The site on this head tail joining protein posed a problem of mixed chemistry. A few hydrophobic side chains lay among polar strand residues and charged loops, so a binder had to cover nonpolar surface while replacing the hydrogen bonds that polar groups would otherwise make to water. The binder here was a nanobody, numbered sequentially along its chain. Every structure and effect below was computed, and binding was never measured.

Target sequence: MEKSQFDRYTDGVVKICELKEKKSEFGARISATTKNDLDVIYKLNYQKMSKRVEDIEFAKSESFELTQKIKVRKVKGIKTNNVVLIDGKMHSIKHIDDDGNKNLYLYLQGERELG

Starting nanobody: EVQLVESGGGLVQPGGSLRLSCAASGFTFSWYDMSWVRQAPGKGLEWVSYISWFGNTKNYADSVKGRFTISRDNSKNTLYLQMNSLRAEDTASYYCARLGGPYDPETVWGQGTLVTVSS

This is the structural model for those sequences.
């Protein structure tokens, strides 16, 4: 009996997005309010990671609430100003940890609906 | 009731500094991007700065880059604008603005706080 090694990324698909250029009534760029405001740059299988003591201490020292920690396959060009979609909910990226091998760990904060 | 209340304005000499605060209440502050917008006497609205819901993205008007710093503290429901190297042309009423969000597309405005830069 064999199990897929990719079971490690079996928690679903995450979309890594950039905000489309959209201007407010006074010319400022604005946050996404619907998925139509986002350009998807990656669709990645992800694994939800358990929060370890180190992660909780990191969140406390940085004064943020770590809502999720996820692992994805290493790709180029993910930045902390990208938007992460999981199950139609938008997340902010606080920190990106490259394990020096084939994984990226995304430390997420915030969770809000898209319309 | 959704409220935004600015404070910290006043009279300052050119080259001086001020820190504006905007206290938010009646909504989930961390769900919304925020901006500072100003209006000089007799002029229209001028966008000053933008900050995303967790501060990952900050943008500034060219006229204030390098002098002004936007920040927020979501644990205190407060938006800030640090204004350094103030100039006479910075004289304006400064408004905190909650930009449209997932449930409320309308911008919400504070009452404004007056900054006067004069020798």
């Amino acid at each position: 009996m064999e199990k897929s090694q990719f079971d490690r990324y079996t928690d679903g698909v995450v979309k890594i997005c950039e905000l489309k250029e959209k201007k407010s009534e006074f010319g400022a760029r604005i946050s996404a309010t619907t998925k139509n405001d986002l350009d998807v740059i990656y669709k990645l299988n992800y694994q939800k990671m358990s929060k370890r003591v180190e992660d909780i201490e990191f969140a406390k020292s940085e004064s943020f609430e770590l809502t999720q920690k996820i692992k994805v396959r290493k790709v180029k060009g993910i930045k902390t100003n990208n938007v992460v979609l999981i199950d139609g909910k938008m997340h902010s990226i606080k920190h990106i940890d490259d394990d020096g091998n084939k994984n990226l760990y995304l430390y997420l904060q915030g969770e809000r609906e898209l319309g | 009731e959704v409220q935004l209340v600015e404070s910290g304005g006043g009279l300052v000499q050119p080259g001086g500094s001020l820190r504006l605060s905007c206290a938010a209440s009646g909504f989930t502050f961390s769900w919304y991007d925020m901006s500072w917008v100003r209006q000089a006497p007799g002029k229209g609205l001028e966008w000053v700065s933008y900050i995303s819901w967790f501060g990952n993205t900050k943008n500034y008007a060219d006229s204030v880059k390098g002098r002004f710093t936007i920040s927020r503290d979501n644990s205190k429901n407060t938006l800030y604008l640090q204004m350094n190297s103030l100039r006479a042309e910075d004289t304006a009423s400064y408004y905190c603005a909650r930009l449209g969000g997932p449930y409320d597309p309308e911008t919400v405005w504070g009452q404004g706080t007056l900054v006067t830069v004069s020798s």

In the starting model, the binder's CDR2 loop laid W53 and F54 against the target around S92 and G110, with its N56 hydrogen bonding nearby. CDR1 reached target S31 and R112, CDR3 touched target E113, and framework tryptophans covered target F26.

## Step 1: W53E

The substitution W53E, in CDR2, had a negative predicted effect and was dropped. The tryptophan had rested across target M90, H91, S92, G110, E111 and R112, whereas the glutamate variant could not be placed with confidence. A small, charged side chain probably could not replace the broad face of an indole ring.

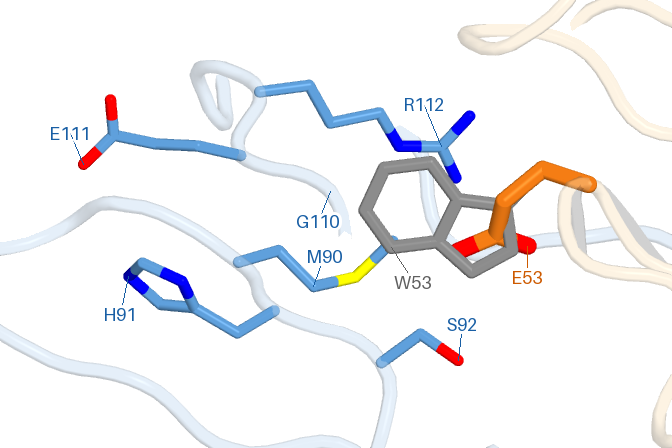
W53E, laid onto the earlier design's pose, with the old side chain in gray, the new one in orange and target M90, H91, S92, G110, E111 and R112 in blue. Throughout, dashed lines are the polar contacts of just the one model drawn; some don't hold up in repeat predictions, and the text doesn't count them.

## Step 2: D33N and S35A

With D33N and S35A together in CDR1, predicted affinity fell, so the starting design stood. The aspartate had hydrogen bonded to the backbone and side chain of target S31, while the serine only grazed target A28. No reliable complex emerged. Loss of the carboxylate, a strong hydrogen bond acceptor, was a plausible cause, but the substitutions were not separated.

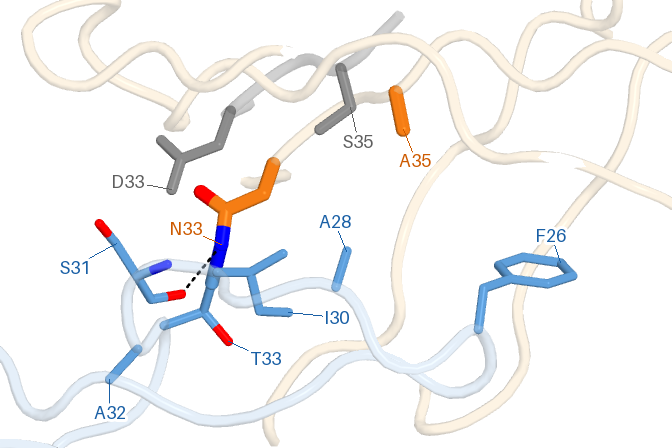
D33N and S35A beside target F26, A28, I30, S31, A32 and T33.

## Step 3: W31G and F54L

Pairing W31G in CDR1 with F54L in CDR2 made predicted affinity fall, and neither was kept. Binder W31 had leaned on target R112 and formed a backbone hydrogen bond to it, and F54 had covered target S92, Q109 and G110. The variant's placement was uncertain. Both substitutions removed aromatic surface, so either could have been responsible.

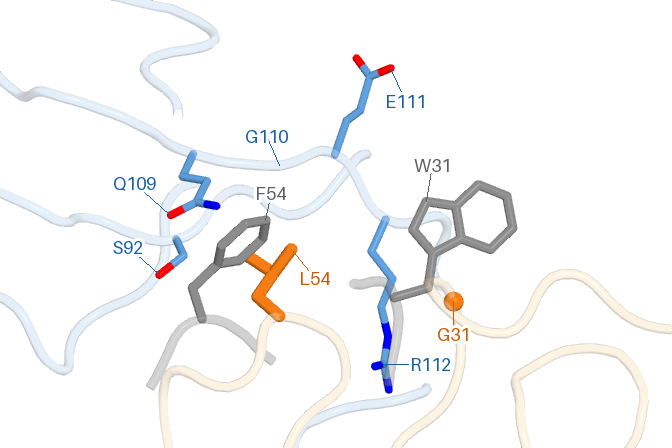
F54L and W31G with target S92, Q109, G110, E111 and R112.

## Step 4: F54Y and N59F

For F54Y and N59F, both in CDR2, the predicted effect was positive, and this became the best design so far. Tyrosine preserved the ring's contacts with target S92, Q109 and G110. At binder position 59, an asparagine that had brushed target R29 gave way to a ring lying against target E21. Binder D33 also gained a salt bridge to target R112. Any of these changes might have contributed.

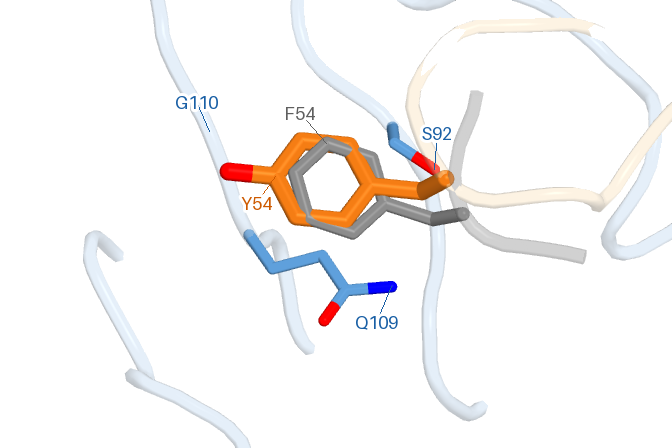
F54Y against target S92, Q109 and G110.

## Step 5: T57F and L99N

Introducing T57F in CDR2 and L99N in CDR3 left predicted affinity about level, and the pair was set aside. The threonine had scarcely reached target N81, while phenylalanine lay against target L19, N81 and V83. Binder F59 also picked up target L19, but binder N56 lost its packing with target T80 and N81. Position 99 stayed in marginal contact with target I30. Gains and losses may have cancelled.

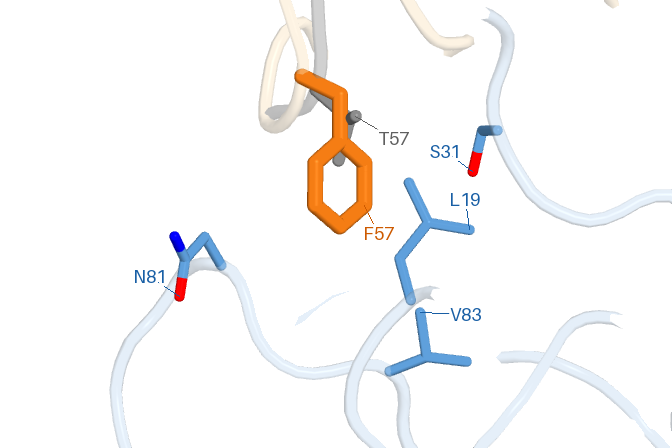
T57F among target L19, S31, N81 and V83.

## Step 6: Y54N

After Y54N alone, predicted affinity fell sharply, and tyrosine was retained. Its ring had covered target S92, Q109 and G110, and with asparagine the model found no convincing arrangement. Glycine leaves the backbone open to a flat partner, and a short amide was probably unable to cover that surface.

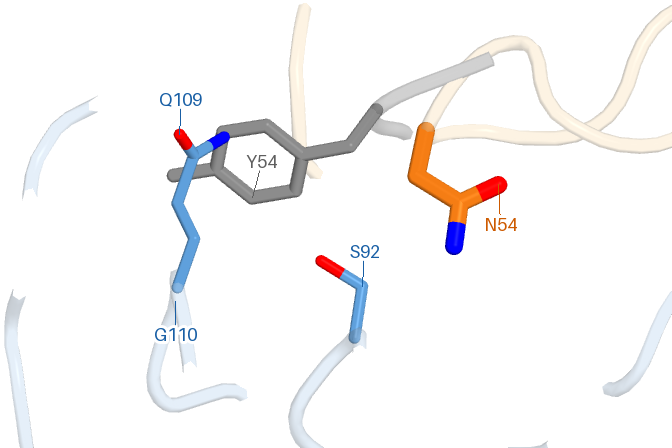
Y54N near target S92, Q109 and G110.

## Step 7: D33A

The CDR1 substitution D33A had a strongly negative predicted effect and was discarded. The aspartate had formed a salt bridge with target R112, and the alanine variant had no dependable docking position. A methyl group offers neither charge nor hydrogen bonds, so the result suggested a need for the carboxylate, consistent with step 2.

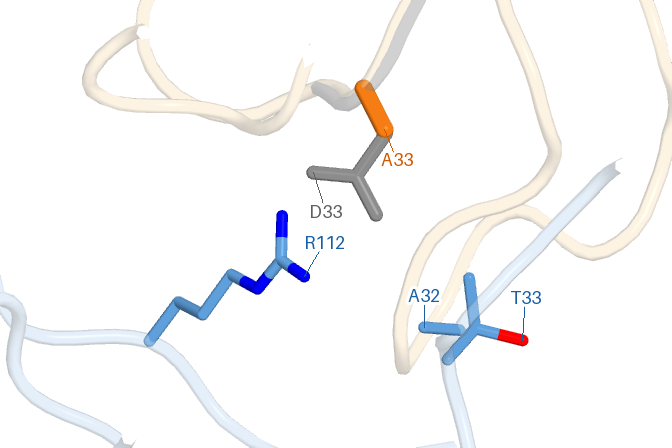
D33A, laid onto the earlier design's pose, with target A32, T33 and R112.

## Step 8: W53E and G100Y

When W53E was combined with G100Y in CDR3, predicted affinity fell far below that of the best design so far, which stayed in place. Binder W53 had spanned target M90 to S92 and G110 to R112, while G100 had just reached target T33. The new complex was too uncertain to interpret. Losing the indole was the likely problem, given step 1, although the added tyrosine could also have interfered.

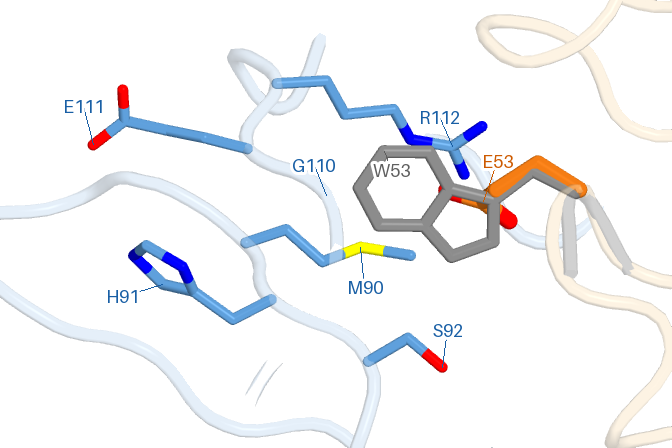
W53E, laid onto the earlier design's pose, over target M90, H91, S92, G110, E111 and R112.

## Step 9: W53I

The predicted effect of W53I was strongly negative, so tryptophan remained. Without the indole over the target patch around H91 and E111, the nanobody again lacked a trustworthy placement. Isoleucine is nonpolar but compact and branched, which implied that this position needed breadth or flatness beyond simple hydrophobicity.

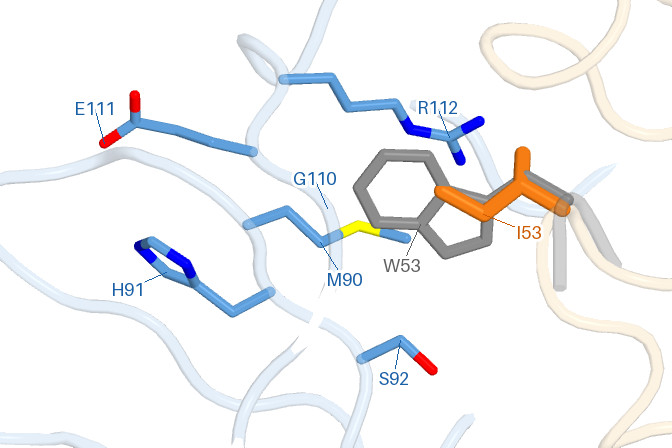
W53I, laid onto the earlier design's pose, with target M90, H91, S92, G110, E111 and R112.

## Step 10: W31F and F59N

Together, W31F and the reversion F59N had a roughly neutral predicted effect and were not adopted. Binder position 31 kept its hydrogen bond to target R112, as a bond made through the backbone can survive a change of side chain. Position 59 traded packing against target E21 for a hydrogen bond to target R29, perhaps an even exchange.

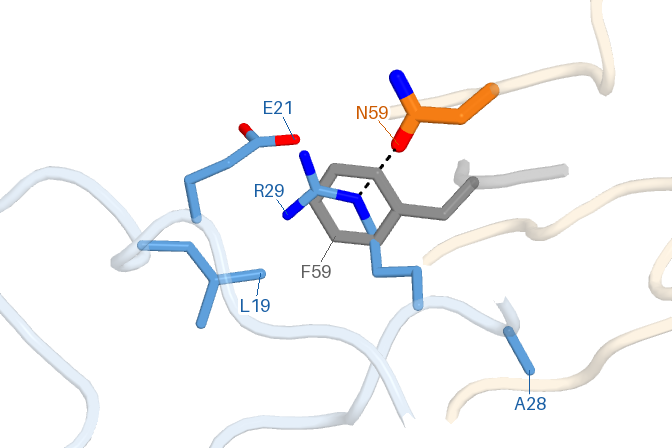
F59N with target L19, E21, A28 and R29.

## Step 11: W53E and T57Y

With W53E and T57Y in CDR2, predicted affinity fell steeply, and the step 4 design was carried on. The threonine had made only glancing contact with target N81, in contrast to the tryptophan's wide footprint. No credible binding mode was found, so the new contacts were unknown. Whatever tyrosine offered, it apparently could not make up for the missing indole.

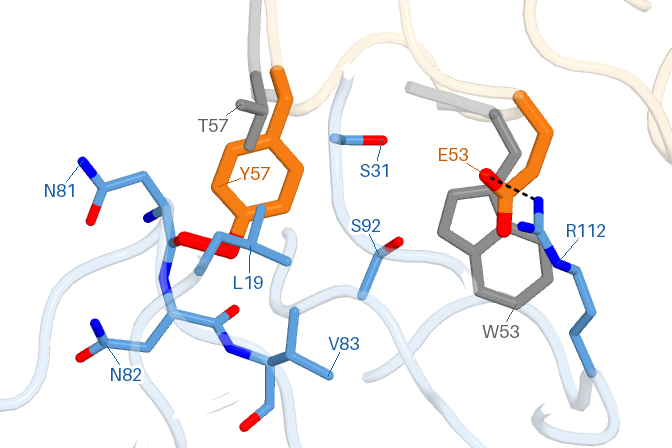
W53E and T57Y with target L19, S31, N81, N82, V83, S92 and R112.

## Step 12: T57N

With T57N alone, predicted affinity rose greatly, giving a new best design so far. Where threonine had hardly met target N81, asparagine fitted against target L19 and N81 and hydrogen bonded to the latter's backbone. Its polar group extends farther than threonine's hydroxyl, which probably brought that bond within reach. Phenylalanine had added packing here in step 5 without a net gain, albeit alongside another substitution, so the hydrogen bond seemed the likelier explanation.

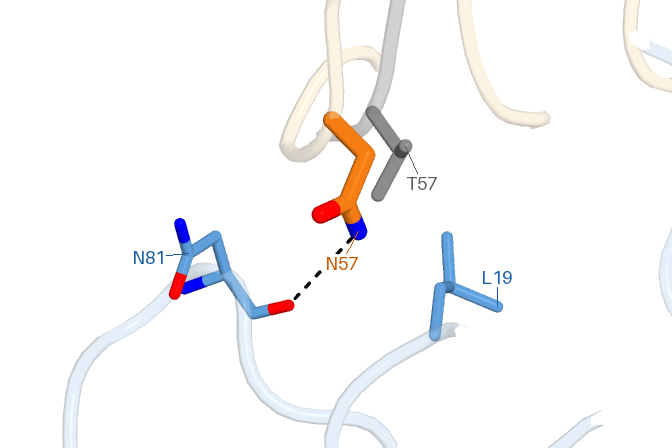
T57N beside target L19 and N81.

## Step 13: W31Y and P102G

W31Y in CDR1 and P102G in CDR3 had a positive predicted effect, and both entered the best design so far. Tyrosine maintained the backbone hydrogen bond to target R112. Proline had pressed against target E113 and L114, whereas glycine only skimmed those residues and G115.

These local contacts did not explain the gain, but others shifted. Binder D33 exchanged a hydrogen bond to target S31 for one to target T33. Binder W47 gained target F26 and lost A28, and binder Y50 moved from target R29 to L19. A more flexible CDR3 or a smaller ring in CDR1 may have let the nanobody settle differently.

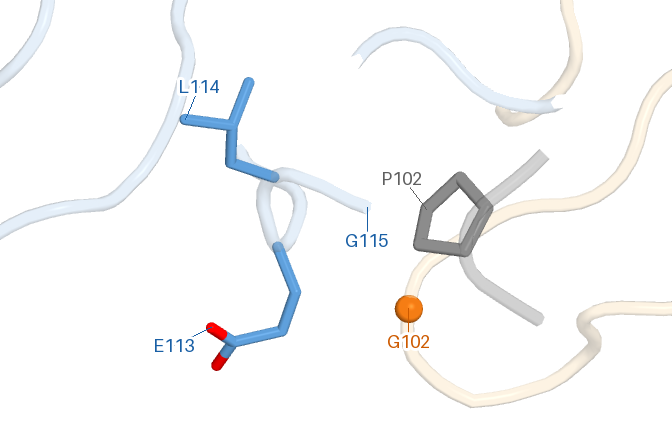
P102G next to target E113, L114 and G115.

## Step 14: F59G and L99I

On making F59G in CDR2 and L99I in CDR3, the predicted effect was negative, and both were left behind. By this stage the phenylalanine lay along target L19, K20 and E21, and glycine made no lasting contact in its place. Isoleucine kept leucine's contact with target I30 and added S31. The lost ring probably outweighed that addition, though neither substitution was tested alone.

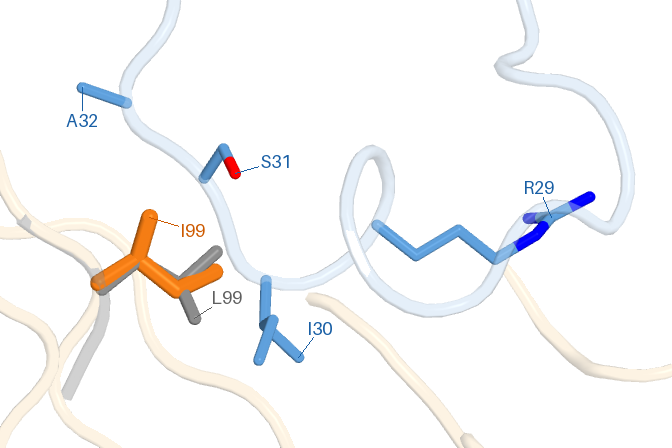
L99I with target R29, I30, S31 and A32.

## Step 15: N57T and F59N

N57T and F59N restored two starting residues in CDR2, and predicted affinity fell, so neither was kept. Threonine still touched target L19 but lacked the hydrogen bond to the backbone of target N81. Asparagine at position 59 met target E21 but no longer L19 or K20. The result agreed with step 12, while leaving the share due to position 59 unresolved.

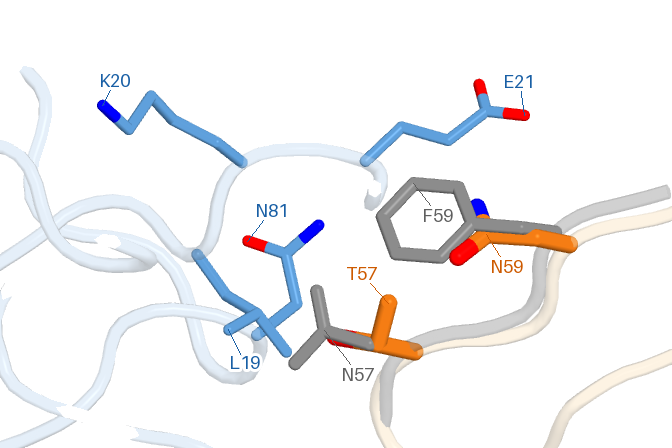
F59N and N57T alongside target L19, K20, E21 and N81.

## Step 16: G101K

The CDR3 substitution G101K left predicted affinity essentially unchanged, and glycine stayed. It had only brushed target A32, whereas lysine lay against target R112, and binder G102 gained a hydrogen bond between its backbone and that of target L114. The cost of bringing like charges together may have offset the new contacts.

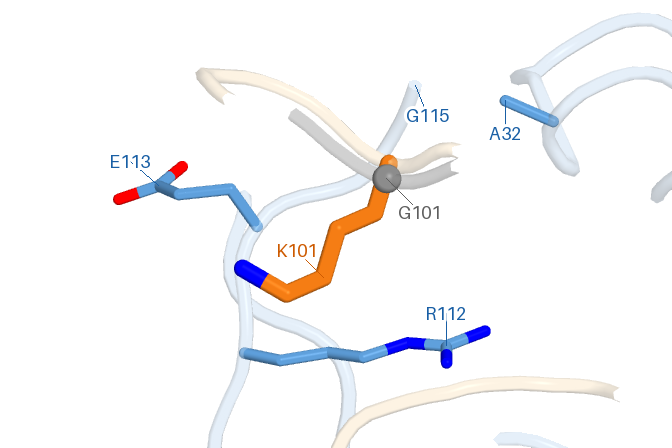
G101K with target A32, R112, E113 and G115.

## Step 17: Y54Q

Y54Q produced a large fall in predicted affinity and was rejected. Glutamine still met target S92 and Q109, hydrogen bonded to the latter and made a backbone hydrogen bond to target K94. However, contact with target G110 disappeared, binder W53 lost target S92, and binder N56 no longer packed against target T80 and N81. The ring thus appeared to support its CDR2 neighbours in a way that extra hydrogen bonds could not.

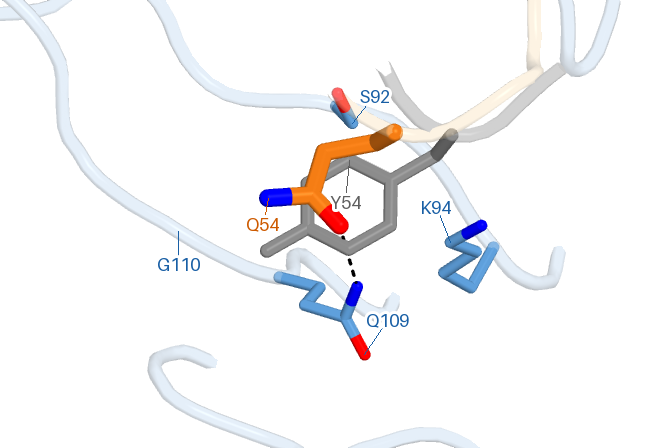
Y54Q with target S92, K94, Q109 and G110.

## What the target asked of a binder

The best design overall came from step 13. It carried W31Y, F54Y, T57N, N59F and P102G, had a confidently modelled interface, and stood far above the start in predicted affinity.

Final nanobody: EVQLVESGGGLVQPGGSLRLSCAASGFTFSYYDMSWVRQAPGKGLEWVSYISWYGNNKFYADSVKGRFTISRDNSKNTLYLQMNSLRAEDTASYYCARLGGGYDPETVWGQGTLVTVSS

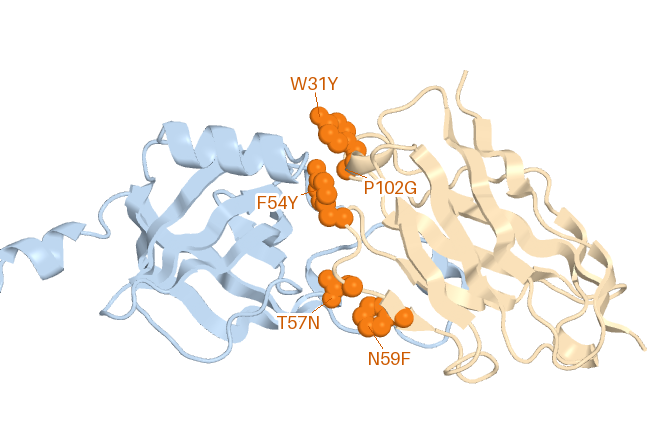
The whole final complex, with the target in pale blue, the binder in pale orange and the side chains that differ from the start as orange spheres.

The predictions favored an interface carried by CDR2, with tryptophan at binder position 53 spread over target M90 to S92 and G110 to R112, and an aromatic ring at 54 covering target S92, Q109 and G110. Around these rings they favored short polar side chains with definite partners: aspartate at 33 for target R112 and T33, and asparagine at 57 for the backbone of target N81. Binder N56 bonded to the target as well, but was never varied.

The evidence was weaker for phenylalanine at binder position 59, tyrosine at 31 and glycine at 102, since each was changed only in company. The predictions argued most clearly against replacing the ring at 53 with a charged or branched side chain, replacing the ring at 54 with an amide, or removing the carboxylate at 33. Extra contacts alone brought no dependable benefit, and the preferred design combined flat aromatic cover with well placed polar groups at its edges.